Target, a secretion system C-terminal sorting domain-containing protein from an unclassified Mangrovimonas (possibly a single domain of it): MENNQIDLAKITYSKFSKELKVKASQGTNLKNVSVYNVLGQRILNKTRLNSNETSLIFSRVENQSYVVVIESSEGVFSKIIALNNL

Starting binder, a nanobody numbered sequentially along its chain rather than by an antibody scheme: QVQLVESGGGLVQPGRSLRLSCAASGYSISRTVMAWYRQAPGKQRELVASISNDGSTVYADSVKGRFTISRDNGKNTVYLQMNSLKPEDTAVYYCNVLGRDYWGQGTQVTVSS

This is the structural model for those sequences.
Amino acid sequence: MENNQIDLAKITYSKFSKELKVKASQGTNLKNVSVYNVLGQRILNKTRLNSNETSLIFSRVENQSYVVVIESSEGVFSKIIALNNL
Amino acid sequence: QVQLVESGGGLVQPGRSLRLSCAASGYSISRTVMAWYRQAPGKQRELVASISNDGSTVYADSVKGRFTISRDNGKNTVYLQMNSLKPEDTAVYYCNVLGRDYWGQGTQVTVSS
């Protein structure tokens, strides 16, 4: 189970749809969302966004932590999320 | 331009402690995940610890209970408190803005009797 709470955006993951959802506050436009593993390798990237929310298909999740890096109209920020494949 | 400068490494006996510092300049770390990695000779670089701006942390199993990562956003600095050091902790320790290609030059930690 994964529940992320951050001031600028909420990040959630659905095992059923295999979607990583990123929802920013009203007035914040997402520009780029990337997901990194703990070795620093980028495993997902979605660019050229112009909305306060997006989703990425993340179908091969392992029991580990990932880092989500978000570029937005309010700047760049990142957050650790813990996911599992069960 | 972005700079990360590690300090605090050295030669210590097993069971002793060290505190590493990483001072960042040219980039605010206040909204980012910061990480310490280490690399021993002939081995791949591995994550030691990471910390999010909300205080969430991840530790490698080999250092849990002995190492503590912390941050001071006002000083734009990240720390690694390393207690109960073992010879297997010998490595160059690197600070990194996780998800960005910003790395320091590293600081050597050698644990030896």

The site is a largely hydrophobic strand surface on the target, including Y36, V67, V69 and the stretch from V76 to I80, bordered by loop residues such as Q5, L8, V38 and E74. The nanobody meets it with all three CDR loops and with framework residues Y37 and L47. All structures here are models, and every binding outcome is a prediction drawn from them, not a measurement. Each variant is compared with the parent, the best design up to that point.

G99S, in CDR3, is predicted to impair binding. In the parent, G99 makes a backbone hydrogen bond to target Y36, but the serine variant has no reliable pose. Glycine fits tight spaces and unusual backbone angles, so even a small side chain may disturb this bond.

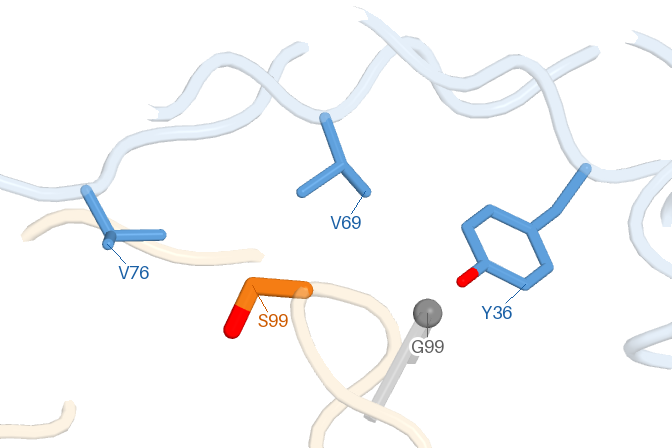
G99S near target Y36, V69 and V76, with the old side chain in gray, the new one in orange and target residues in blue. These views use one predicted model apiece and draw its polar contacts as dashes; the text goes by what most predictions agree on, which may be fewer bonds.

The CDR2 pair S52I and S56W is disfavored by the calculation. Binder S52 rests against target I80, which S56 only grazes. With both enlarged, the model cannot place the nanobody with confidence. Crowding is plausible, though either edit could be responsible.

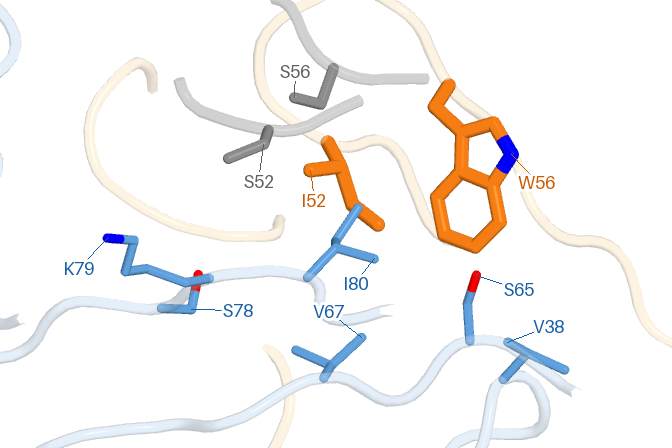
S52I and S56W with target V38, S65, V67 and S78 to I80.

With R31E in CDR1 and R100Q in CDR3, predicted binding is weaker. Binder R31 lies against target L8 and F77, hydrogen-bonds to the backbone of target E74, and pairs its own backbone with that of target S78. Binder R100 merely brushes target V76. No dependable pose emerges. A negative charge near target E74 may be unwelcome, but the edits cannot be separated.

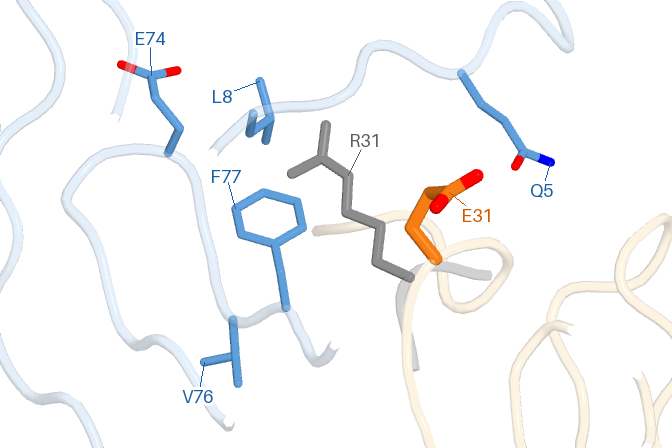
R31E with target Q5, L8, E74, V76 and F77.

R31I together with G99Y is computed to be unfavorable, and the pose is uncertain. Isoleucine lacks arginine's reach and its side-chain hydrogen bond donors, while tyrosine brings a large ring to where the binder's backbone meets target Y36. Either could unsettle the complex.

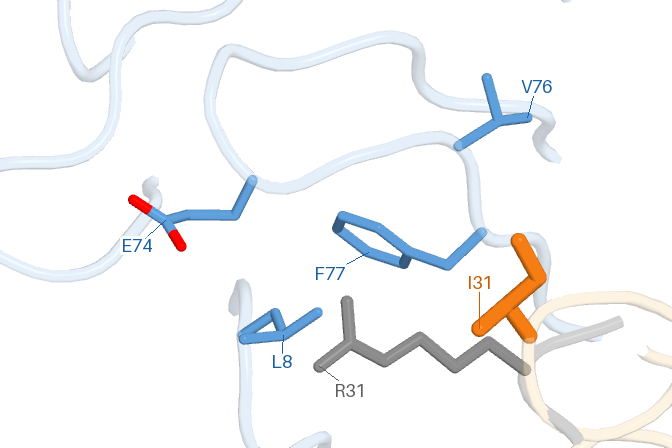
R31I, laid onto the parent's pose, with target L8, E74, V76 and F77.

The calculation disfavors G99D. Again no trustworthy pose remains to show the bond to target Y36. Aspartate's charge may suit this nonpolar area poorly, but since neutral serine also fares worse, the simpler inference is that the position has little tolerance for a side chain.

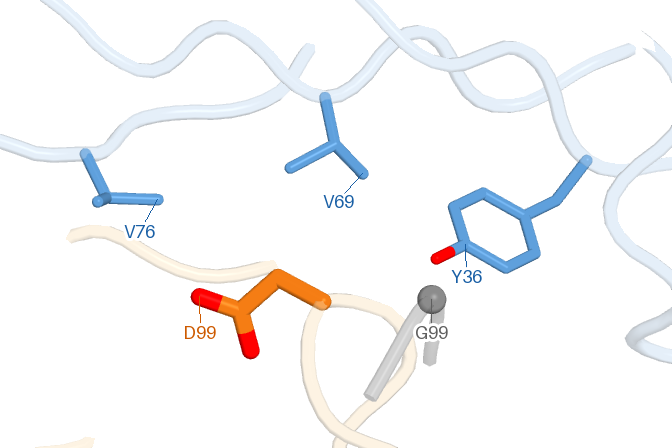
G99D with target Y36, V69 and V76.

Predicted binding weakens with S52I and D54Q. In the parent, S52 contacts target I80, and D54, also in CDR2, just reaches target Q5. The variant cannot be placed reliably. Both unfavorable CDR2 pairs contain S52I, which casts suspicion on it without isolating it.

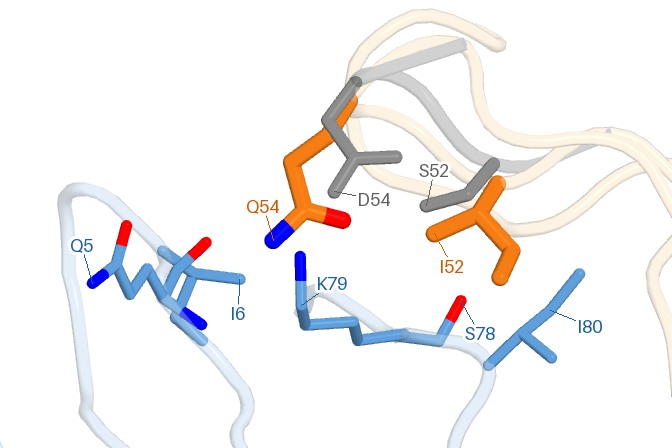
S52I and D54Q, laid onto the parent's pose, with target Q5, I6 and S78 to I80.

R31F on its own is predicted to impair binding. An aromatic ring might seem a good partner for target L8 and F77, yet the model finds no convincing pose. Arginine probably suits this spot because it does two jobs, packing with its long stem and donating a hydrogen bond with its tip. Phenylalanine can only pack.

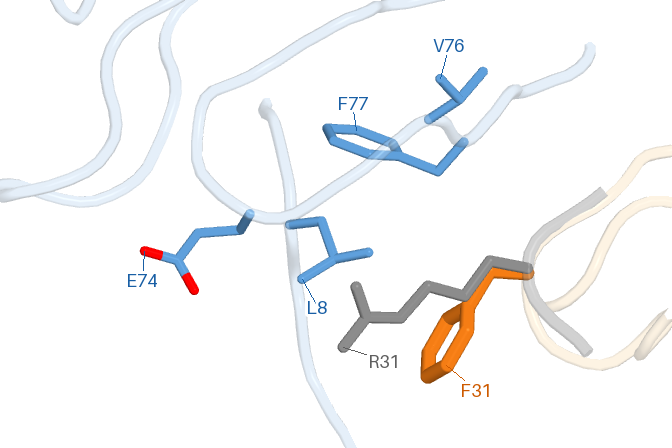
R31F with target L8, E74, V76 and F77.

V33R, in CDR1, is computed to be unfavorable. Binder V33 nestles among target V67, S78, K79 and I80, and its backbone hydrogen-bonds to target S78. The arginine variant has no settled pose, likely because a long, charged side chain fits badly into a compact, mostly nonpolar space beside a lysine.

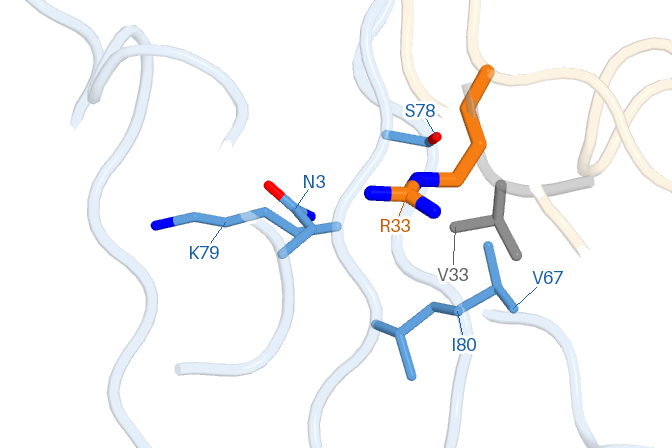
V33R with target N3, V67 and S78 to I80.

L98F, in CDR3, is predicted to improve binding greatly. Leucine packs against target V67, and phenylalanine keeps that contact while adding target Y36. The broader ring appears to cover more of the hydrophobic surface and gives the tyrosine an aromatic partner. In CDR2, binder S52 also gains a hydrogen bond to the backbone of target I80. This variant becomes the parent.

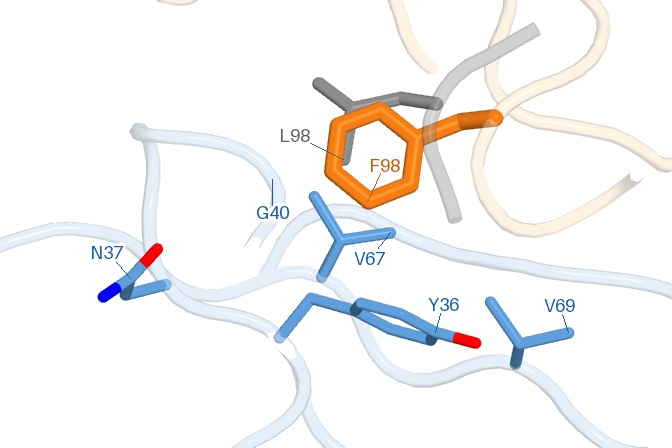
L98F with target Y36, N37, G40, V67 and V69.

V58N, in CDR2, leaves predicted binding about the same. Valine sits against target V38 and I80, whereas asparagine only skims those residues and target S65. The contacts do not explain why looser packing costs so little. The parent keeps V58.

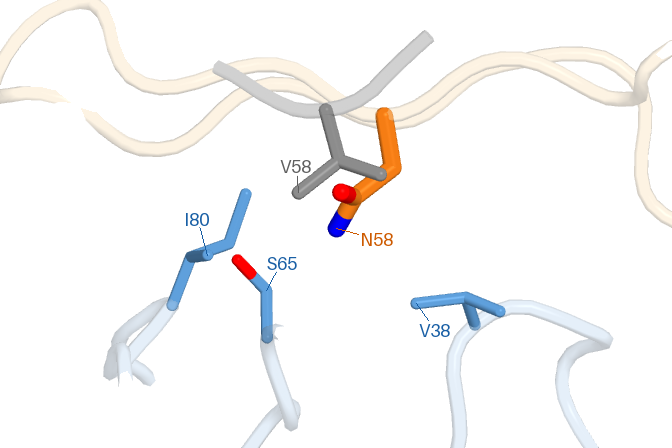
V58N with target V38, S65 and I80.

S50N, also in CDR2, is disfavored by the calculation. Serine lightly touches target I80. Asparagine extends faintly to target V38 and V67 as well, but binder S56 loses the packing it now has against target I80. The larger side chain may nudge the loop away without forming a firm contact of its own.

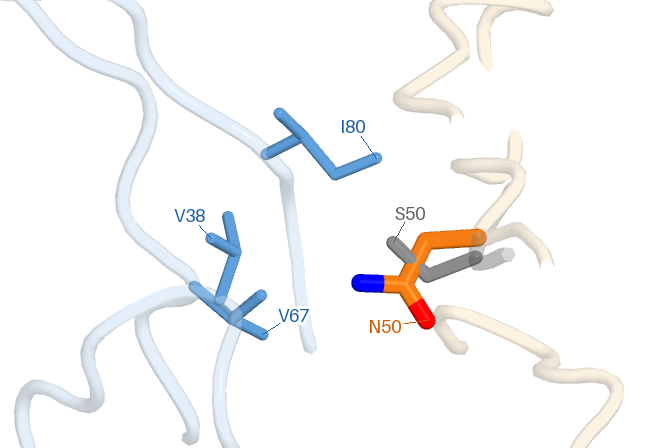
S50N with target V38, V67 and I80.

Combining S50T and D54S makes predicted binding much weaker. Threonine grazes target I80 as serine did, while position 54 gives up its faint contacts with target N3 and K79. The clearer losses are at unedited neighbors: binder S52 no longer hydrogen-bonds to target I80, and binder S56 no longer packs against it. This variant alone cannot apportion the effect.

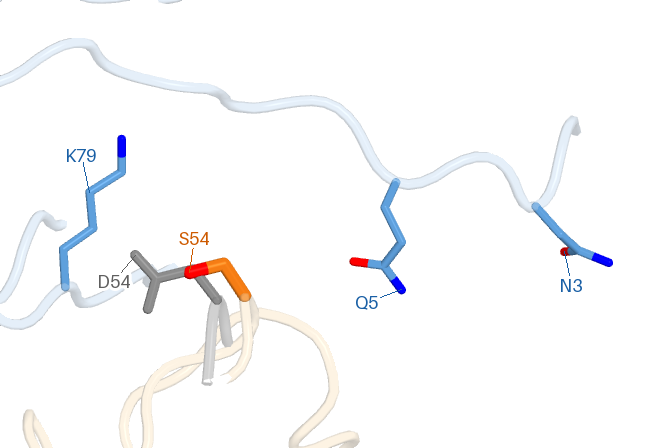
D54S with target N3, Q5 and K79.

D54N is computed to be unfavorable. The side chain trades light contact with target N3 and K79 for a glancing one with target M1. Binder N53 gains a hydrogen bond to target Q5, but binder S52 loses its bond to target I80. Aspartate's charge, near the target's lysine, may help position CDR2 despite so little direct contact.

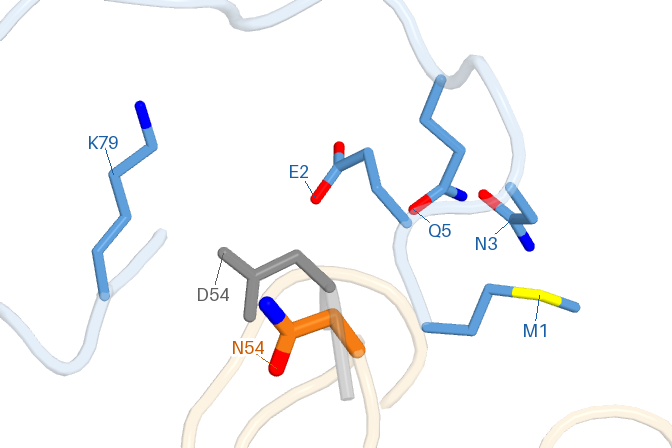
D54N with target M1, E2, N3, Q5 and K79.

S52I, now tested singly, is strongly disfavored by the calculation. The parent's serine both packs against target I80 and hydrogen-bonds to its backbone, and with isoleucine no reliable pose is found. A hydrophobic neighbor does not always call for a hydrophobic side chain: this close approach seems to need a small residue with a hydroxyl.

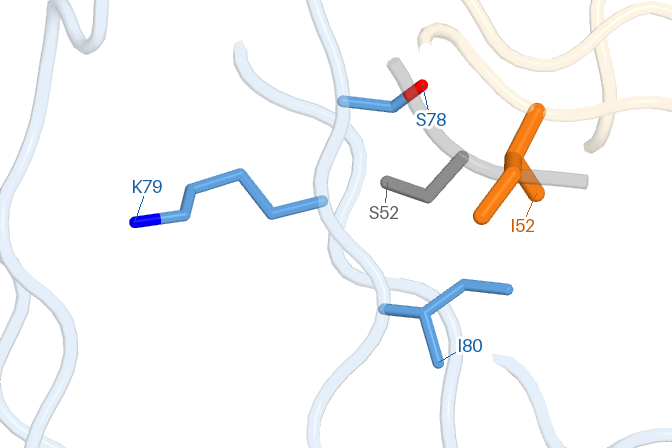
S52I with target S78, K79 and I80.

Predicted binding is weaker with S50T alone. The light touch on target I80 persists, yet binder S52 loses its hydrogen bond and binder S56 its packing on that residue. As with asparagine, extra bulk at position 50 appears to displace the loop. The drop is smaller than for the pair with D54S, suggesting that removing the aspartate adds a cost.

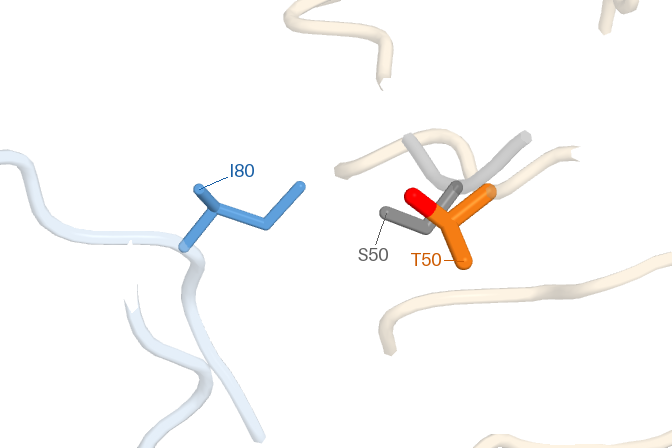
S50T with target I80.

T32Y in CDR1, combined with F98I, is predicted to impair binding severely. Tyrosine packs against target V76, which threonine only brushed, and I98 still contacts target Y36 and V67. However, CDR2 loses the S52 bond and S56 packing at target I80, along with V58's contact with target V38. Either edit may shift how the nanobody sits, so keeping local partners is no guarantee of keeping the whole interface.

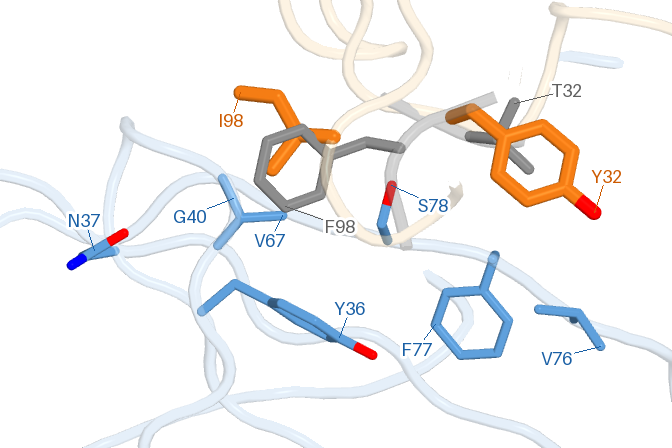
F98I and T32Y with target Y36, N37, G40, V67 and V76 to S78.

T32V is favored by the calculation. Threonine's slight contacts with target V76, F77 and S78 give way to definite packing on target V76. Valine has nearly the same shape, with a methyl in place of the hydroxyl, so it probably matches this nonpolar neighbor without demanding more room. The edit joins L98F in the parent.

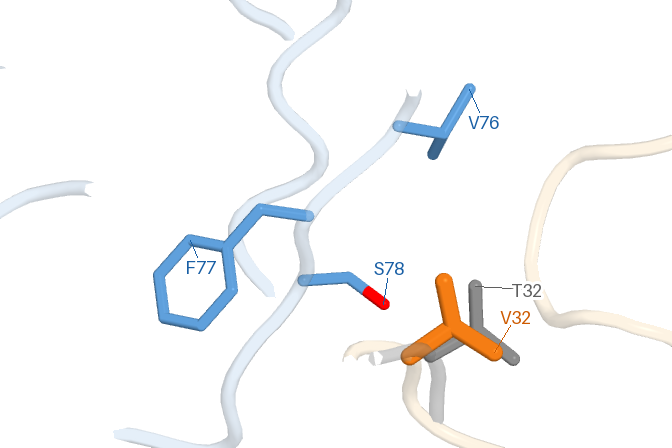
T32V with target V76, F77 and S78.

V58I with R100L is predicted to improve binding. Isoleucine retains valine's packing on target V38 and I80 and adds target S65. Binder R100, which in this parent forms a salt bridge with target E71, becomes a leucine lying against target V76. Binder F98 also gains contact with target G40. The added packing appears to outweigh the lost salt bridge, though neither edit can be credited alone. Both are carried forward.

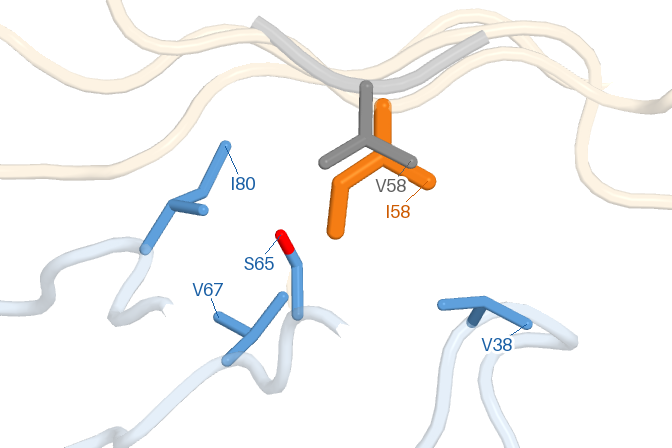
V58I with target V38, S65, V67 and I80.

With S52W, predicted binding is far weaker. Serine's hydrogen bond and snug contact at target I80 are replaced by a bulky ring system, and the pose becomes uncertain. This agrees with the isoleucine result and suggests there is little spare room here.

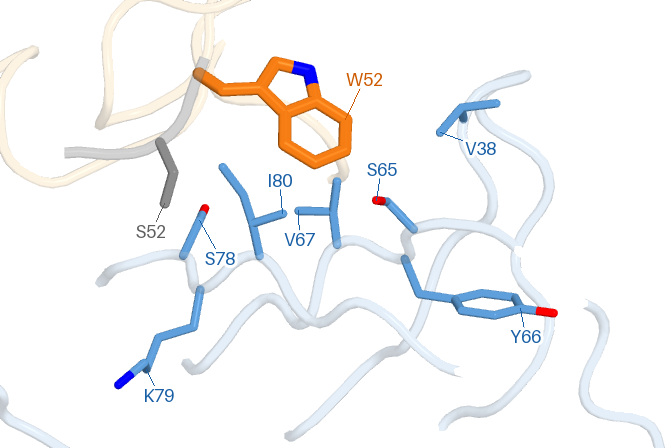
S52W with target V38, S65 to V67 and S78 to I80.

The best design overall carries T32V, V58I, L98F and R100L. Its modeled interface is confident, and its predicted binding is much stronger than that of the starting nanobody.

Final sequence: QVQLVESGGGLVQPGRSLRLSCAASGYSISRVVMAWYRQAPGKQRELVASISNDGSTIYADSVKGRFTISRDNGKNTVYLQMNSLKPEDTAVYYCNVFGLDYWGQGTQVTVSS

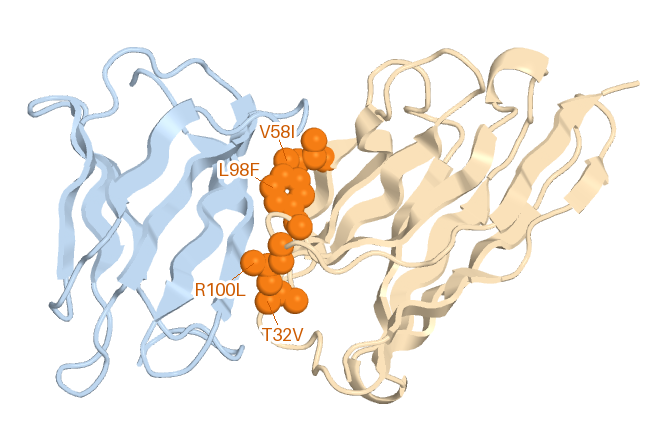
The whole final complex, with the target in pale blue, the binder in pale orange and the side chains that differ from the start as orange spheres.

For this target, the predictions favor well-fitted hydrophobic packing around a few preserved hydrogen bonds. The clearest gain comes from an aromatic ring at binder position 98, covering target Y36 and V67. Valine at binder position 32 suits target V76. Isoleucine at 58, against target V38 and I80, and leucine at 100, against target V76, are favored as a pair, although position 58 also tolerates asparagine.

The predictions also favor keeping binder R31, which packs on target L8 and bonds to the backbone of target E74, and the compact binder V33, which joins R31 in hydrogen-bonding to target S78. Around target I80, they favor small serines at binder positions 50 and 52, with the negatively charged D54 nearby. They argue against bulk at 50 or 52, a long charged residue at 33, and replacing R31, D54 or G99 with any of the alternatives tried. Above all, avoid edits that loosen CDR2's hold on target I80, even when the new side chain makes attractive contacts of its own.